Target, a peroxiredoxin-like protein: MSLLESEKIPLGSLLPDFRLTDPNGKTYSSDQISGSTGLLLIVTCNHCPYAQAIWPRLIRFAGEILSLGVRTVAINPNIHPDYPDDSPEMMLVKIKEWKISFPYLVDETQEVSKKLKAMCTPDIYLYDGEQRLYYHGRMDDNWKNEKQVSRKELEYAVHQLVKGNPAPINQMPSMGCSIKWKE

Starting binder: DLEELYRSPEYRRRRDRYWLDEMEEQEEDLEELEDSDGDGDDERIRRFREQFEDFKEYLEDYMRNR

A model of the two together, with the target as the first chain:
């Protein structure tokens, strides 16, 4: 199925261990990536229309939550010959063009995305300061038109995390294009 | 060289064709799901239908305005 929603994963699940590189070859590891309050992790890519529609608001949001102690990382699993827009070289072009201020990492083997149980792009994970899954779902209720957003589930989850409140019980799934798995 | 490719009309046309193919594939898959499930998981199916209709509108607007 080419349209999928994010998988239901138990809250409190630990961030999988990883060591990935950005398209310049700089290495980032899971034990050094988080902020003091938490980590926003997005499985995403260049070519997907759902992912592309939210990239600008995601970049802005990442800048806002940094002051709250939440760092951001993006992971691209769609490094695949049939999708040249997702090559590491084209990721560099996107980082420069869009002024992406957080690491955008290459998951060429797709093992990290498999450990995350990622299903679609975008697939959005908020981890707390102990790297336990706090929120897993959509950014907001209107991916195609930010001006018509009425529910900002991710922003609410970050604010609850910062306040030290329990994780939200109801989490709306993200939906997007299926990840382009290599066989 | 890659920045020049990224801005080229040929690159944009390839991306547009990919998006059109993705839209067609999603529609086919959704129609199969709606047909085979009958009254199955109606809320999940409604969420998928809404997401797809939004994609169709988004892509049509993008193609018209770029």
């Amino acid at each position: 199925m080419s349209l999928l929603e994010s998988e239901k994963i138990p809250l409190g699940s630990l961030l999988p261990d990883f060591r990935l590189t950005d398209p310049n070859g700089k290495t980032y590891s899971s034990d050094q990536i988080s902020g003091s309050t938490g980590l926003l992790l997005i499985v995403t890519c260049n070519h997907c229309p759902y992912a592309q529609a939210i990239w600008p608001r995601l970049i802005r949001f990442a800048g806002e939550i940094l002051s709250l102690g939440v760092r951001t990382v993006a992971i691209n699993p769609n490094i695949h010959p049939d999708y040249p827009d997702d090559s590491p070289e084209m990721m560099l072009v996107k980082i420069k063009e869009w002024k992406i201020s957080f690491p955008y990492l290459v998951d060429e083997t797709q093992e990290v995305s498999k450990k995350l149980k990622a299903m679609c792009t975008p697939d959005i994970y908020l981890y707390d300061g102990e790297q336990r899954l706090y929120y897993h779902g959509r950014m907001d209720d209107n991916w195609k038109n930010e001006k018509q957003v009425s529910r900002k589930e991710l922003e609410y989850a970050v604010h609850q995390l910062v306040k030290g409140n329990p994780a939200p019980i109801n989490q709306m799934p993200s939906m997007g294009c299926s990840i382009k798995w290599k066989e | 060289d890659l920045e020049e490719l990224y801005r080229s009309p040929e690159y944009r046309r390839r991306r547009d064709r990919y998006w059109l193919d993705e839209m067609e594939e999603q529609e086919e898959d959704l129609e199969e799901l709606e047909d085979s499930d009958g009254d199955g998981d109606d809320e999940r199916i409604r969420r998928f239908r809404e997401q797809f209709e939004d994609f169709k509108e988004y892509l049509e607007d993008y193609m018209r305005n770029r």

The 66-residue binder meets the target with three helices. Helix 1 lies against the target's Glu89 to Glu97, helix 2 reaches its N-terminus, His47 and Lys180, and helix 3 covers its Leu3, Tyr50, Trp143, Lys144 and Met175. All structures and binding changes here are computed predictions, not observations. Each variant mutates the running best, initially the starting binder.

Binder Leu2, in helix 1, rests against target Glu89. Does L2V give the target a stronger partner?

No, an equivalent one is predicted. Val2 touches target Val93 instead, while binder Tyr18 trades the target's His47 and Tyr83 for Pro84 and Asp85. Leucine's extra carbon seems dispensable, but the starting binder stays.

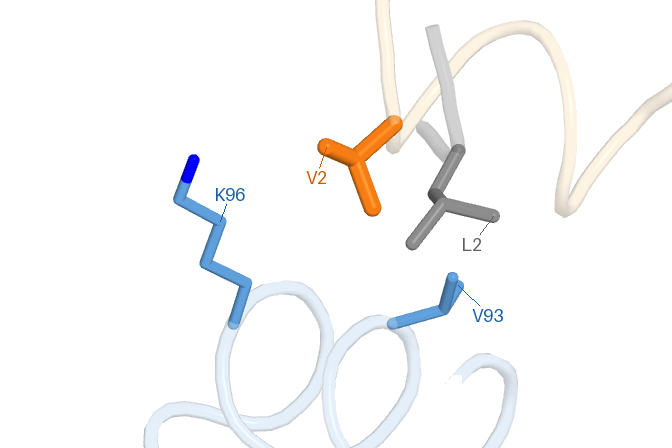
L2V near target Val93 and Lys96, with the old binder overlaid on the new pose, the old side chain gray, the new orange and target residues blue. Only one of the repeated predictions is pictured each time, with dashes for its possible hydrogen bonds; the text counts only contacts that most of the models share.

Binder Tyr18, in helix 2, hydrogen-bonds to target His47 and touches Tyr83. Binder Gln51, in helix 3, nestles among target Leu3, Tyr50, Trp143 and Met175, hydrogen-bonding to Trp143 and the Met175 backbone. What is the expected effect of Y18Q+Q51N?

It is expected to diminish binding greatly. The binder shifts, its Gln18 bonds to target Tyr83, and its Asn51 touches only Met175. The shorter amide probably cannot reach glutamine's partners, though either mutation could be responsible.

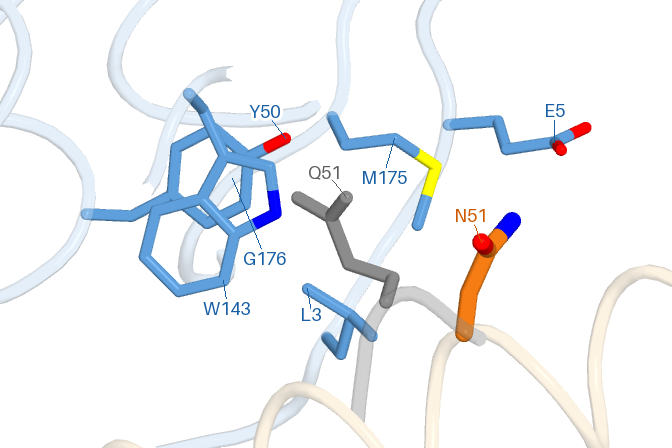
Q51N among target Leu3, Tyr50, Trp143 and Met175.

Binder Tyr58, in helix 3, lies against target Ala53, Trp143 and Lys144. Is Y58W a favourable change?

Yes, it is predicted to be favourable, and it joins the running best. Trp58 keeps those neighbours and adds target Pro49, suggesting that the larger ring covers more of this mostly nonpolar patch.

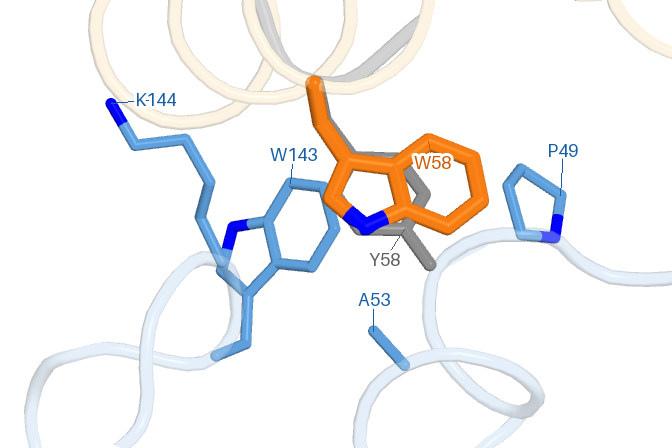
Y58W beside target Pro49, Ala53, Trp143 and Lys144.

Binder Gln51 still hydrogen-bonds to target Trp143 and Met175. What is the call on Q51A: keep, cut or indifferent?

Cut, as predicted binding worsens. Ala51 touches only target Met175. A methyl group can neither fill the space nor form hydrogen bonds, which likely explains the loss.

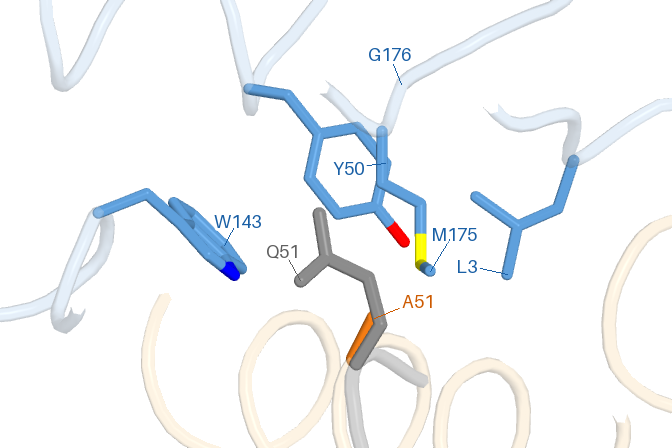
Q51A with target Leu3, Tyr50, Trp143 and Met175.

Binder Arg7, in helix 1, forms a salt bridge with target Glu97, and binder Tyr11, in helix 2, touches target Asp85 and Met90. Would R7D+Y11K bind better or worse than the running best?

Neither, as modelled binding is about the same. Asp7 has no steady partner, while Lys11 pairs with target Asp85 and still touches Met90. One salt bridge may offset the other. Neither mutation is carried forward.

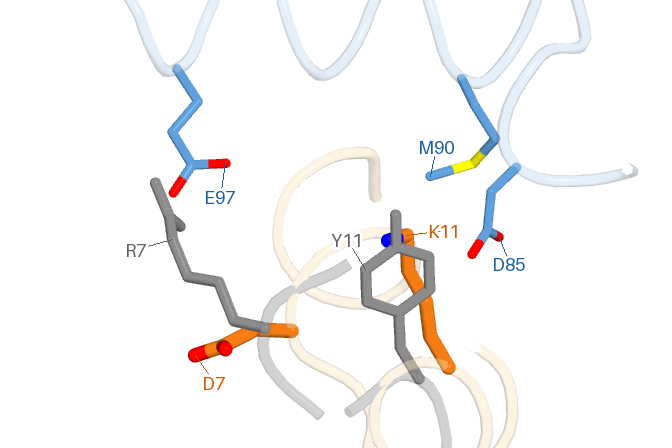
R7D+Y11K with target Asp85, Met90 and Glu97.

Binder Asp54, in helix 3, touches target Trp143 and forms a salt bridge with Lys144. Does D54E make a stronger partner?

No, a far weaker one is predicted. Glu54 hydrogen-bonds to target Trp143 but loses Lys144. The charge is unchanged, so the extra methylene probably carries the carboxylate out of position for the lysine.

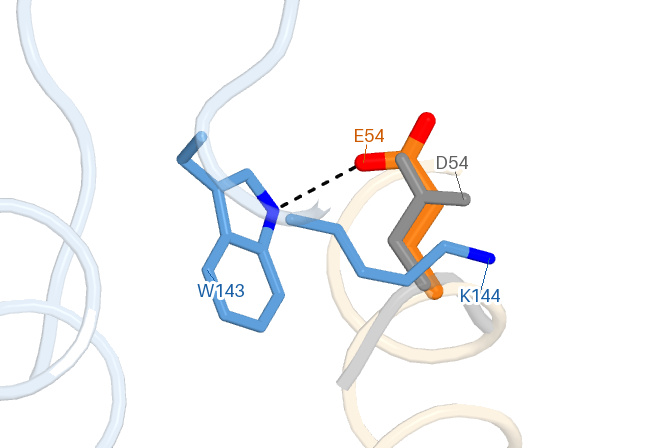
D54E beside target Trp143 and Lys144.

A turn beyond binder Gln51 and its bonds to target Trp143 and Met175, binder Phe55 sits against target Pro49, Tyr50 and Trp143. What should Q51D+F55Y do to binding?

It is expected to diminish binding sharply. No reliable arrangement of the complex emerges, so there are no contacts to interpret. Burying a charge and a hydroxyl could be costly, but their effects cannot be separated.

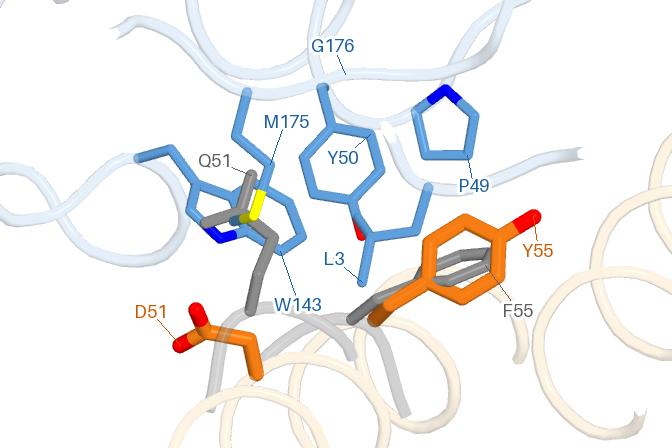
Q51D+F55Y with target Pro49, Tyr50, Trp143 and Met175.

Binder Glu22, in helix 2, touches target Cys177 and forms a salt bridge with Lys180. Is E22D favourable?

No, the prediction is unfavourable. Asp22 only grazes target His47, Pro49 and Cys177, and the salt bridge disappears. The shorter acid apparently cannot span the gap.

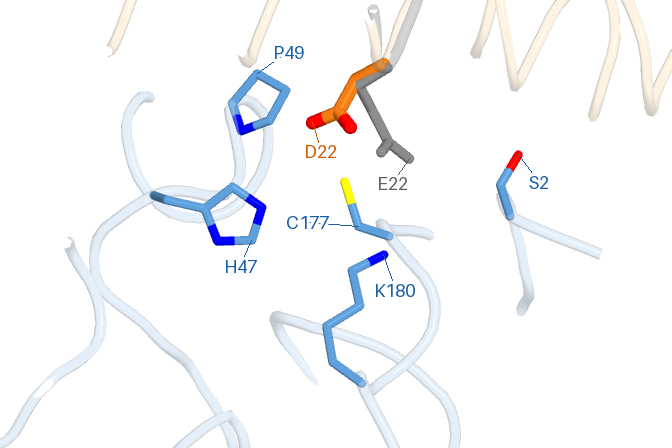
E22D near target His47, Pro49, Cys177 and Lys180.

Binder Tyr18 now touches just target Tyr83, while binder Phe55 meets target Pro49, Tyr50 and Trp143. Is the call on Y18I+F55M keep, cut or indifferent?

Indifferent, since computed binding is flat, and the running best stands. Both replacements retain those partners, and binder Leu59 gains target Pro49. Hydrophobic bulk may matter more here than an aromatic ring.

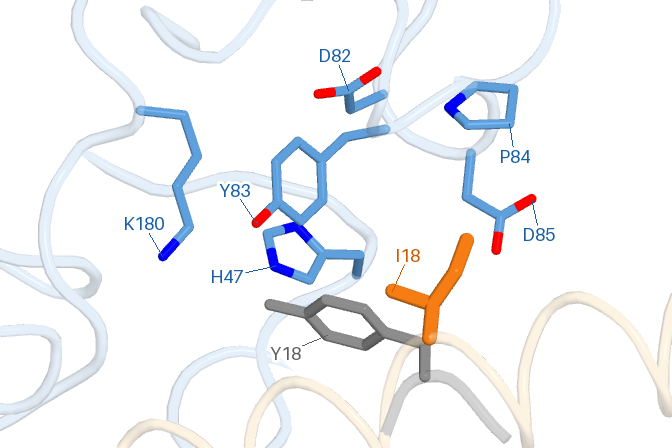
Y18I near target His47, Tyr83, Pro84 and Asp85.

Binder Asp29, in helix 2, touches target Met1 and hydrogen-bonds to the side chain and backbone of Ser2. Would D29P bind better or worse?

Worse, according to the prediction. Pro29 keeps target Met1 but makes neither bond, although binder Glu25 gains a backbone bond to Ser2. The lost carboxylate is a likely cause, and proline may also strain the helix.

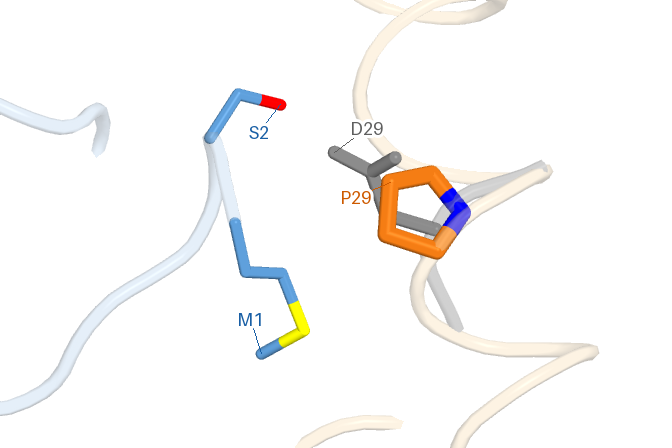
D29P beside target Met1 and Ser2.

Binder Glu22 reaches target Cys177 and Lys180. Does E22Y give the target a stronger partner?

No, a much weaker one is predicted. Tyr22 leaves both for target Ser2, and helix 1 loses contacts with target Val93 and Glu97. Together with E22D, this suggests that the position needs both charge and reach.

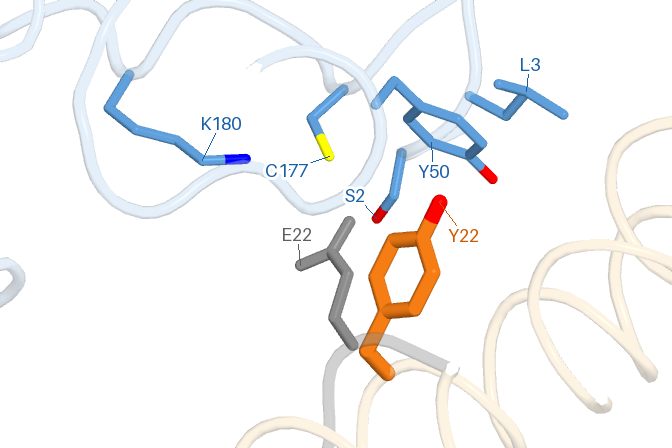
E22Y with target Ser2, Cys177 and Lys180.

In the running best, binder Leu2 touches target Glu89 and Val93. What is the expected effect of L2N?

It is expected to have essentially none, and it is not adopted. Asn2 retains only target Val93, so leucine's packing at this edge probably contributes little.

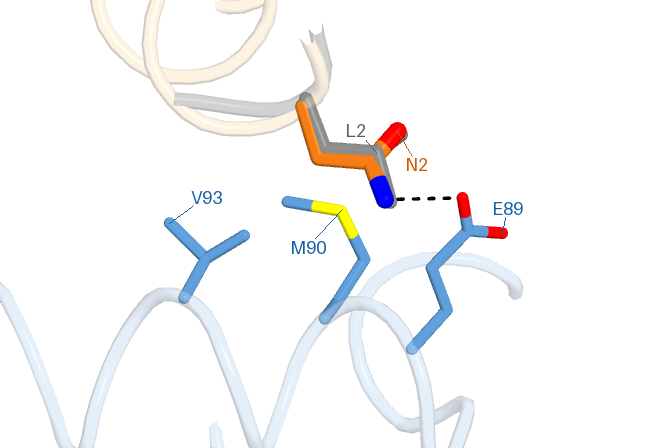
L2N near target Glu89, Met90 and Val93.

Binder Leu2 lies by target Glu89 and Val93, whereas binder Glu50, in helix 3, has no lasting target contact. Is L2A+E50Q favourable?

Yes, predicted binding improves, and both mutations enter the running best. Ala2 touches only target Glu89, and Gln50 still lacks a steady partner. The contacts do not explain the gain, and neither mutation can be credited alone.

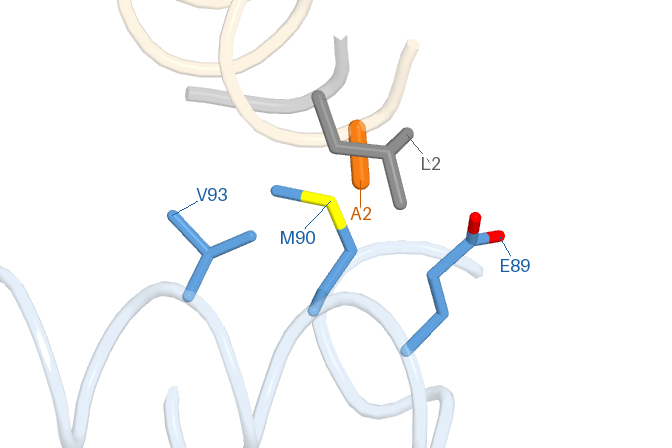
L2A near target Glu89, Met90 and Val93.

In helix 3, binder Phe48 leans on target Leu3, Leu4, Glu5 and Met175, while binder Asp61 has no regular partner. Is F48H+D61E one to keep, cut or treat as indifferent?

Indifferent, as modelled binding is flat, and neither mutation is retained. His48 loses target Leu4 but hydrogen-bonds to the Leu3 backbone, perhaps an even trade. Binder Glu61 remains unengaged.

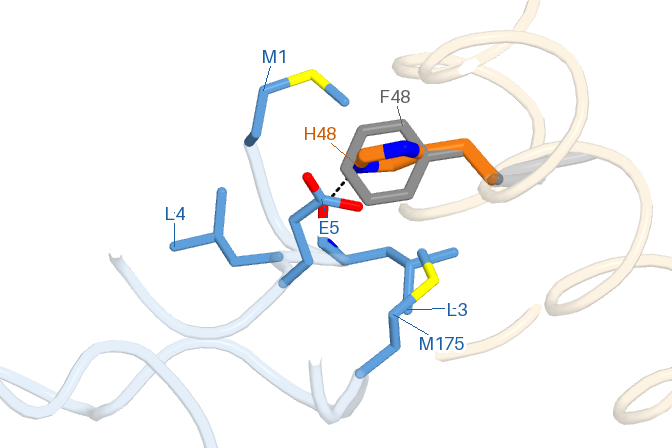
F48H beside target Leu3, Leu4, Glu5 and Met175.

Binder Phe48 and Gln51 both touch target Leu3 and Met175. Would F48H+Q51A bind better or worse than the running best?

It is predicted to bind worse. His48 again bonds to target Leu3, while Ala51 loses both of glutamine's hydrogen bonds. Since Q51A alone also hurts, it is the likelier cause.

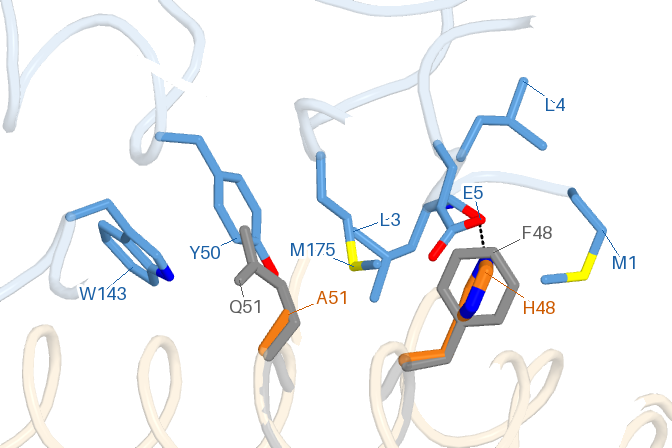
F48H+Q51A with target Leu3, Tyr50, Trp143 and Met175.

Binder Phe48 covers target Leu3 to Glu5 and Met175. Does F48H alone make a stronger partner?

No, an equivalent one is predicted, so Phe48 stays. The bond from His48 to the target's Leu3 backbone seems to compensate for lost packing against Leu4. This supports blaming Q51A in the previous variant.

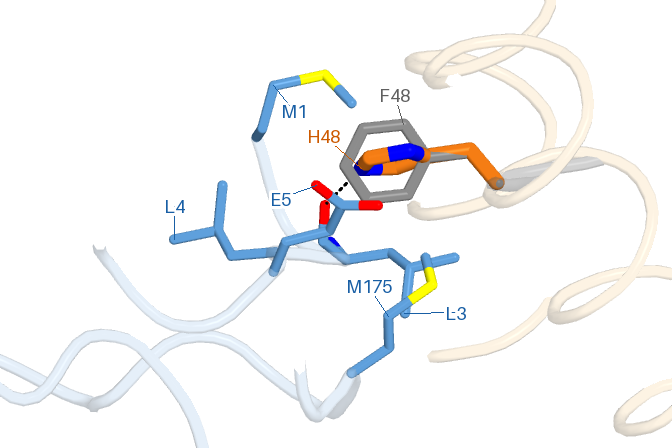
F48H with target Met1, Leu3, Leu4, Glu5 and Met175.

Binder Asp29 hydrogen-bonds to target Ser2, and binder Gln51 to target Trp143 and Met175. What effect is expected from D29S+Q51A?

It is expected to diminish binding greatly. Ser29 touches only target Met1, and Ala51 only target Met175, with all those bonds gone. The drop exceeds that for Q51A alone on an earlier running best, suggesting that Asp29 matters for its bonds as well as its fit in a helix.

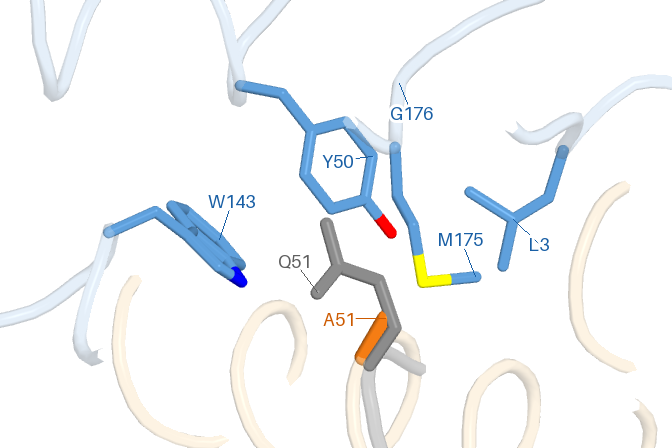
Q51A among target Leu3, Tyr50, Trp143 and Met175.

The best design overall carries L2A+E50Q+Y58W: DAEELYRSPEYRRRRDRYWLDEMEEQEEDLEELEDSDGDGDDERIRRFRQQFEDFKEWLEDYMRNR

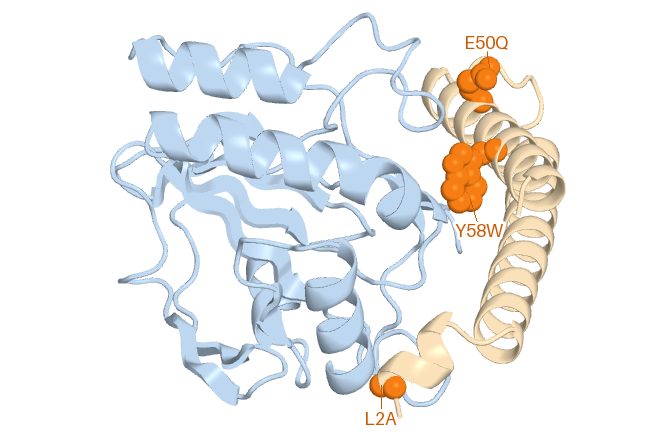
The final complex, with the target pale blue, the binder pale orange and the side chains changed by L2A+E50Q+Y58W as orange spheres.

Against this target, the predictions favour polar side chains of just the right length. On the binder, these are Glu22 for target Lys180, Asp54 for target Lys144, Asp29 for target Ser2, and Gln51 for target Trp143 and the Met175 backbone. They also favour a broad ring, tryptophan, at binder position 58, over the target's Pro49 and Trp143. Binder Ala2 and Gln50 help as a pair, for unclear reasons.

Other binder positions appear more forgiving. Position 2 accepts smaller residues, 48 accepts histidine, 18 and 55 together accept nonaromatic hydrophobic residues, and 7 and 11 tolerate a relocated salt bridge. The changes to avoid are shortening Gln51, replacing Asp29 with proline or probably serine, and disturbing either acid that pairs with target Lys144 or Lys180, where even a swap between aspartate and glutamate weakens predicted binding.